# Designing a minibinder against a Nocardia carboxymuconolactone decarboxylase family protein

The target is a carboxymuconolactone decarboxylase family protein from Nocardia. Its site combines helices and loops, with many charged side chains and some hydrophobic ones.

Target sequence: MRPSLDKVMPEAWEAAEAFSSAIRSAVLRRGLSAQETEFIKLRASQLNACAFCVELHSREARRAGIAQQQLDVLPAWRETGLFDERQRAVLAVAEAATVLPTTDESEADLVGARRVLGEEAFVAAEWVAVTINAFNRISILSRHTVRPRDTEGKIIR

Starting binder, 94 residues: GDDDDDDDDVKAEKEIAKLLREIADKAEDAGEEIEEIKKILKQIRKIAEKHLQDAFFKDHVLDFVDEAEELADDDEDEVDEIEDAAEDLLEGLR

Predicted complex (target, then binder):
Amino acid sequence: MRPSLDKVMPEAWEAAEAFSSAIRSAVLRRGLSAQETEFIKLRASQLNACAFCVELHSREARRAGIAQQQLDVLPAWRETGLFDERQRAVLAVAEAATVLPTTDESEADLVGARRVLGEEAFVAAEWVAVTINAFNRISILSRHTVRPRDTEGKIIR
Amino acid sequence: GDDDDDDDDVKAEKEIAKLLREIADKAEDAGEEIEEIKKILKQIRKIAEKHLQDAFFKDHVLDFVDEAEELADDDEDEVDEIEDAAEDLLEGLR
Repeated sequence: MRPSLDKVMPEAWEAAEAFSSAIRSAVLRRGLSAQETEFIKLRASQLNACAFCVELHSREARRAGIAQQQLDVLPAWRETGLFDERQRAVLAVAEAATVLPTTDESEADLVGARRVLGEEAFVAAEWVAVTINAFNRISILSRHTVRPRDTEGKIIR
Repeated sequence: GDDDDDDDDVKAEKEIAKLLREIADKAEDAGEEIEEIKKILKQIRKIAEKHLQDAFFKDHVLDFVDEAEELADDDEDEVDEIEDAAEDLLEGLR
């Protein structure tokens, strides 16, 4: 069993939690909504195949009021008209920041997202994407597990 | 300023995370700790109401406290649900 990064180096984990907290606070003041933050976190988690983070941010996205239909089709968001202009912009940021290196297409996506979001919200979206990518890696490398839940969301013991 | 507000939220979230971990530990020890859990829930509520400026996270914390207080009052057998809810809230800080 691989050691857990957060258990073996709790001081590093505390710093990561503080970093995440600072980003969460700052992005709200810069015009990025809780829903937009969760779209970024969930999409990046899907792209990195972090099962723990996908489960966590699916729950957080629902708590933020994101419609279940949008969550169901999120992996194919480019193929549907169910996402508004700002939602598509933050999803484009999540893609470009997660799938590296950037390409001419993802660079063009970033230019478009900046135009839609404005400078401050665009930078905020990029910070959210950087942050979730770090947490995706921590959970994957630590093998953080998804606990089974019943149909009501209660942990199955 | 704005930098002070961000620092205030970070400090409050750190203290709430510490108290949530304490609740999870005490819930594992079963109902003998239920009155101590209720005291900690009051501390969390006070911190959230006084210091959290992020309304979304603040509402999540207060919803947790309301639910956990109901569970603590209903039956000592529901402490596992309090532990689970505290751990879910801790995960949400990520």

All structures and effects on binding here are computed predictions rather than measurements. Each mutant is made from, and compared with, the best design so far, called the baseline.

## D6V and R94Q

How is the D6V/R94Q mutant predicted to fare against the baseline?

Result: It fares better, and both changes are kept. In binder helix 1, D6 hydrogen-bonds to target S25 and pairs with R29, whereas V6 rests against target A22, S25 and A26, a plausible seat for a small hydrophobic group. At the binder's C-terminus, Q94 loses target F52, retains W13, L56 and F135, and adds a backbone hydrogen bond to target S20. Neither change can be credited alone.

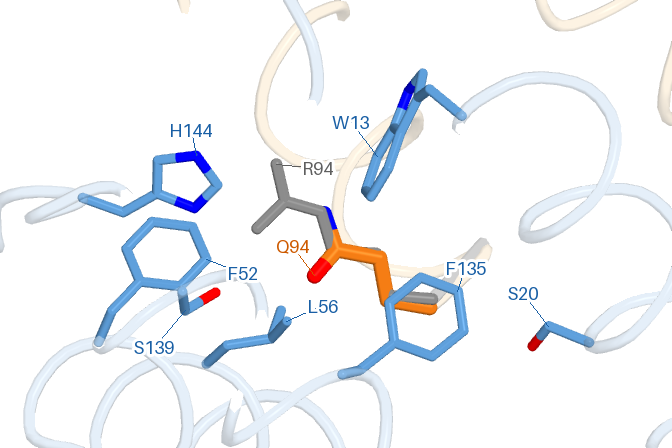
R94Q, with the old side chain gray, the new one orange, and target residues including W13, S20 and F135 blue. Dashes in these pictures mark polar contacts in a single prediction; only those that persist from model to model count as bonds in the text.

## E13S

Should you expect E13S to leave binding intact, or alter it?

Result: Expect it to improve, so S13 joins the baseline. In helix 1, glutamate hydrogen-bonds to target S21 and forms a salt bridge with target R24; serine only grazes them. These lost contacts do not explain the gain.

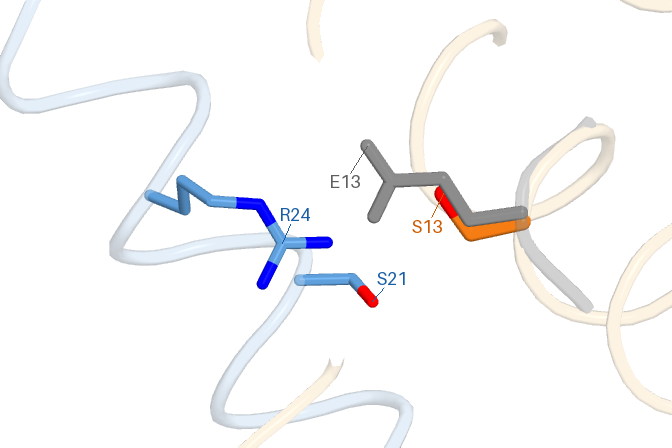
E13S beside target S21 and R24.

## F56L

Is predicted binding increased, decreased or unchanged by F56L?

Result: Greatly decreased, so F56 stays. Its ring, on helix 3, lies against target A34, R63 and A64, while leucine reaches only A64. A broad, flat ring probably covers the alanines and the arginine's stem better.

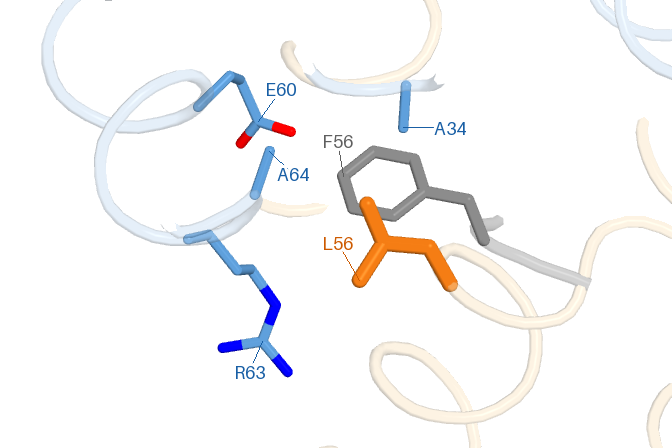
F56L beside target A34, R63 and A64.

## D2E

Does D2E improve predicted binding?

Result: No, it is roughly neutral, and D2 stays. At the start of helix 1, aspartate skims target R29; the longer glutamate leans on it and pairs with target R30. A salt bridge so near the chain's end may be worth little.

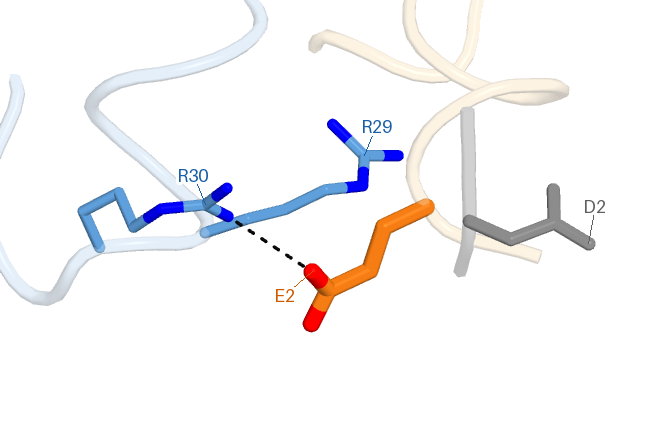
D2E beside target R29 and R30.

## H60R and Q94R

How does modelled binding fare with H60R and Q94R?

Result: Far worse, and both are dropped. In helix 3, H60 hydrogen-bonds to target R63; arginine instead pairs with target E60 but brings its positive charge close to R63. Restoring the binder's terminal arginine regains target F52 while losing L56 and the backbone bond to S20. Repulsion, the altered terminus or both could be responsible.

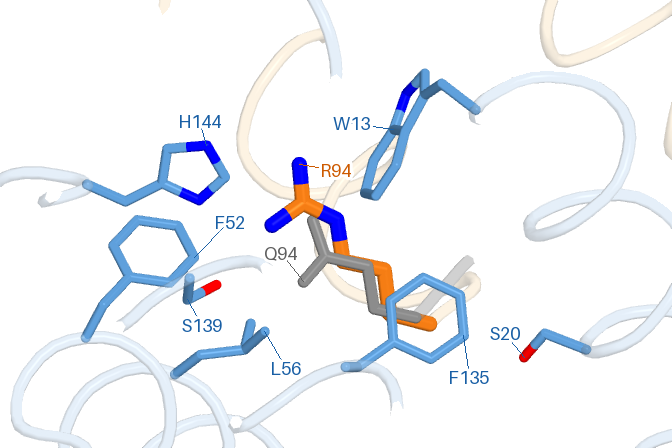
Q94R among target W13, S20, F52, L56 and F135.

## R21M

Should you expect R21M to preserve binding, or shift it?

Result: Expect a shift for the worse, so R21 remains. This helix 1 arginine forms a salt bridge with target E17, whereas uncharged methionine finds no lasting partner. The lost charge pair is a likely cause, though binder D5 and V6 also lose contacts.

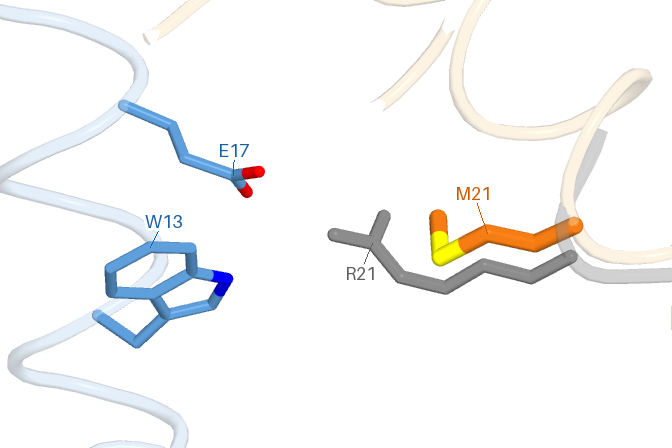
R21M near target W13 and E17.

## D9Q and L93Q

Would you class predicted binding with D9Q and L93Q as increased, decreased or unchanged?

Result: Sharply decreased, and the baseline stands. In helix 1, D9 hydrogen-bonds to target S25, while glutamine merely brushes S21 and S25. In helix 4, Q93 keeps the backbone bond to target S20 but loses that to R24. Either lost bond could matter.

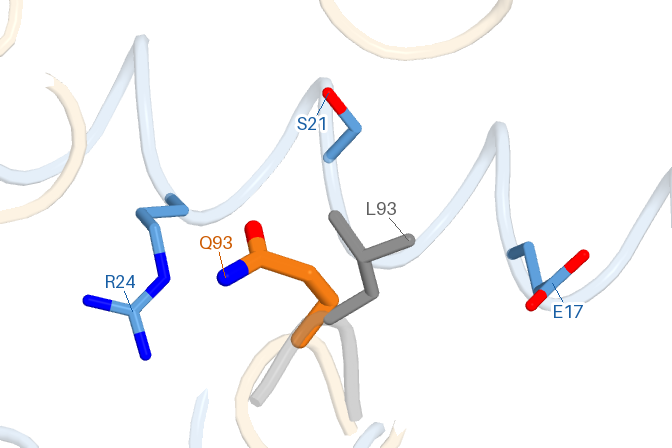
L93Q beside target E17, S21 and R24.

## R21Q and D88W

Do R21Q and D88W improve predicted binding?

Result: No, they make it far worse, and neither is kept. In the baseline, binder R21 pairs with target E17, and D88 on helix 4 pairs with target R59, R147 and R149. The mutant cannot be placed reliably, so its contacts are unknown. Removing both charges and putting a bulky ring among arginines plausibly disrupts the fit.

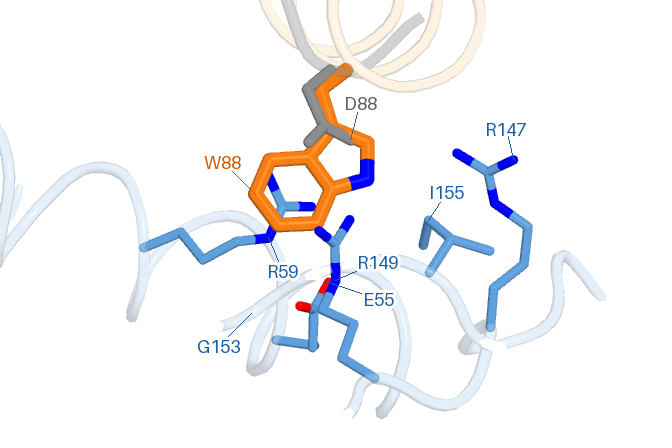
D88W near target R59, R147 and R149, with the mutant overlaid on the baseline's pose.

## A17K and F56L

How is the A17K/F56L mutant expected to fare?

Result: Far worse, leaving the baseline as it is. In helix 1, A17 has no persistent contact, and lysine only just reaches target E17 and S21. Binder L56 touches target A34 and A64 but again misses R63. Since F56L alone is very costly, lysine need not be to blame.

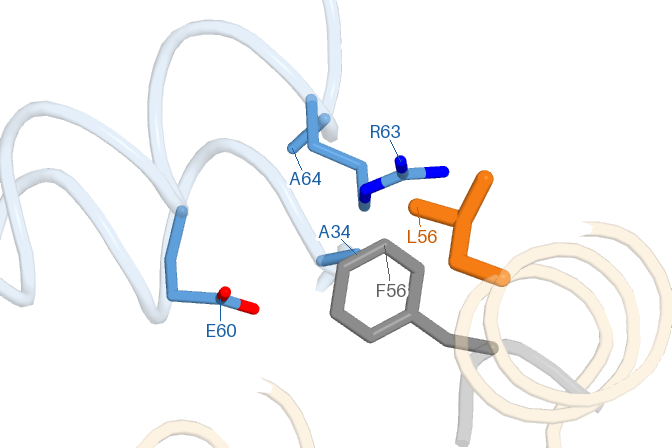
F56L with target A34, E60, R63 and A64.

## D5A and E87I

Should you expect D5A and E87I to leave binding as it is, or alter it?

Result: Expect it to improve, and both carry forward. In helix 1, A5 gives up a salt bridge to target R29. In helix 4, I87 trades a salt bridge to target R147 for close packing, perhaps along that arginine's hydrocarbon stem. Alanine also suits helices better than aspartate, but the contributions cannot be separated.

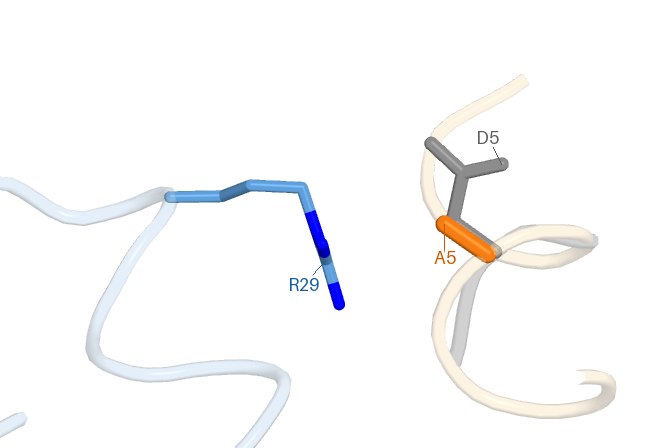
D5A beside target R29.

## V6A and Q94H

Is computed binding increased, decreased or unchanged by V6A and Q94H?

Result: Greatly decreased, so both are discarded. Binder A6 loses valine's fit against target A22, S25 and A26, probably because it is too short. Binder H94 gains a hydrogen bond to target E17 but loses target L56 and the backbone bond to S20. Either change could drive the decline.

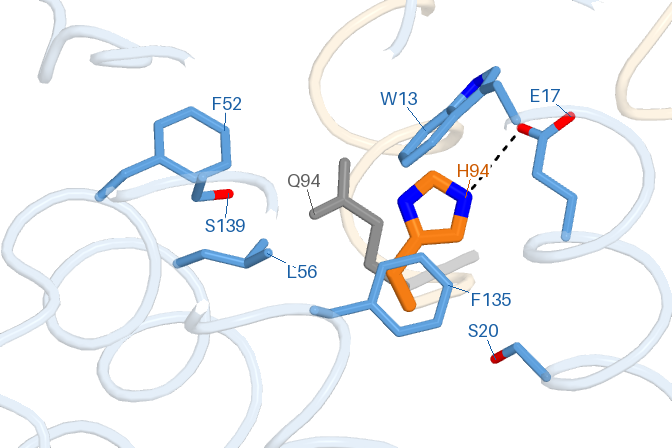
Q94H among target W13, E17, S20, L56 and F135.

## R21A

Does R21A improve modelled binding?

Result: No, it makes it worse, and R21 is retained. Alanine loses the salt bridge to target E17 and offers nothing in return. With methionine also faring worse, the missing charge is the simplest explanation.

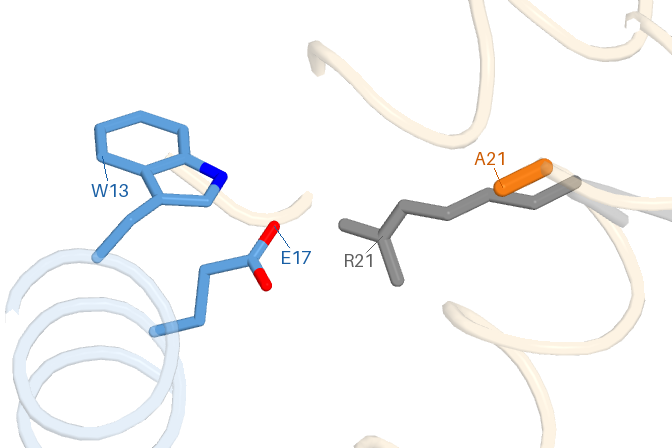
R21A near target W13 and E17.

## S13T and D84S

How does predicted binding fare with S13T and D84S?

Result: Far worse, and the baseline holds. Binder T13 sits more snugly against target S21 than serine does. In helix 4, S84 still touches target I155 but replaces salt bridges to target R147 and R157 with a hydrogen bond to R157. The lost charge seems the likelier cause, though neither change is tested alone.

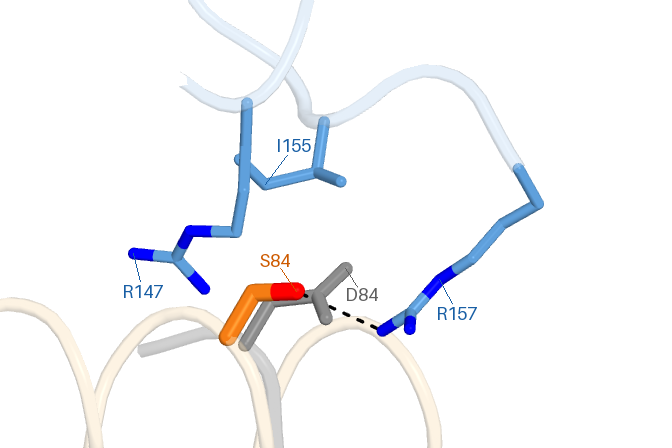
D84S beside target R147, I155 and R157.

## D88T, E91I and L93I

Should you expect D88T, E91I and L93I to leave binding intact, or shift it?

Result: Expect a large shift for the worse, so this helix 4 mutant is dropped. Binder T88 swaps salt bridges to target R59, R147 and R149 for a hydrogen bond to R59. Binder I91 retains target F52 and L56 but cannot pair with R59, and binder I93 loses the backbone bond to target S20. The whole binder moves, plausibly because its acids helped hold it in place.

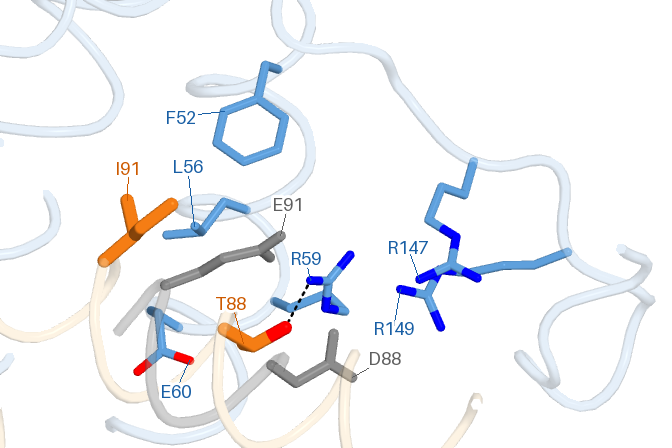
E91I and D88T among target F52, L56, R59, R147 and R149.

## E35G, L41I and L93I

Is predicted binding increased, decreased or unchanged by E35G, L41I and L93I?

Result: Increased, and all three are kept. Binder positions 35 and 41, in helix 2, make no sustained target contact before or after. Binder I93 keeps the backbone bond to target S20, adds one to R24 and nestles against target E17. That may explain the gain, although indirect effects from helix 2 remain possible.

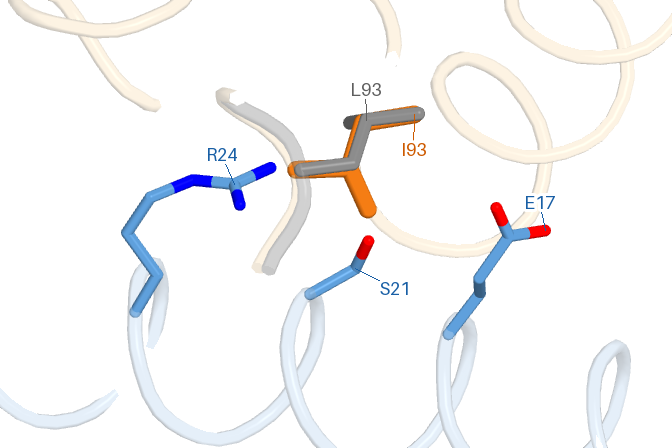
L93I beside target E17, S21 and R24.

## The final design

The best design carries D5A, D6V, E13S, E35G, L41I, E87I, L93I and R94Q. It is predicted to bind far better than the start, with a confidently modelled interface.

Final sequence: GDDDAVDDDVKASKEIAKLLREIADKAEDAGEEIGEIKKIIKQIRKIAEKHLQDAFFKDHVLDFVDEAEELADDDEDEVDEIEDAAIDLLEGIQ

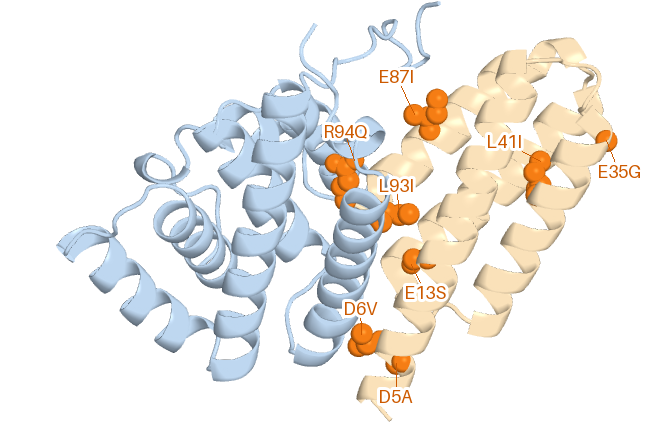
The final complex, with the target pale blue, the binder pale orange and side chains that differ from the start as orange spheres.

## What this target wants

The predictions favor acids at binder positions 84, 88 and 91, facing target R59, R147, R149 and R157, although the evidence comes from combined changes. Single changes support an aromatic ring at binder position 56, arginine at 21 opposite target E17, and serine over glutamate at 13.

Less directly, they favor the binder's hydrophobic A5, V6, I87 and I93 and its hydrogen-bonding D9, H60 and Q94. They argue against replacing binder F56 with leucine, neutralizing binder R21 or the acids at 84, 88 and 91, and probably against placing a positive charge beside target R63. Salt bridges are not equally valuable: adding one at binder position 2 makes little predicted difference, and those at 5, 13 and 87 disappear in improved mutants.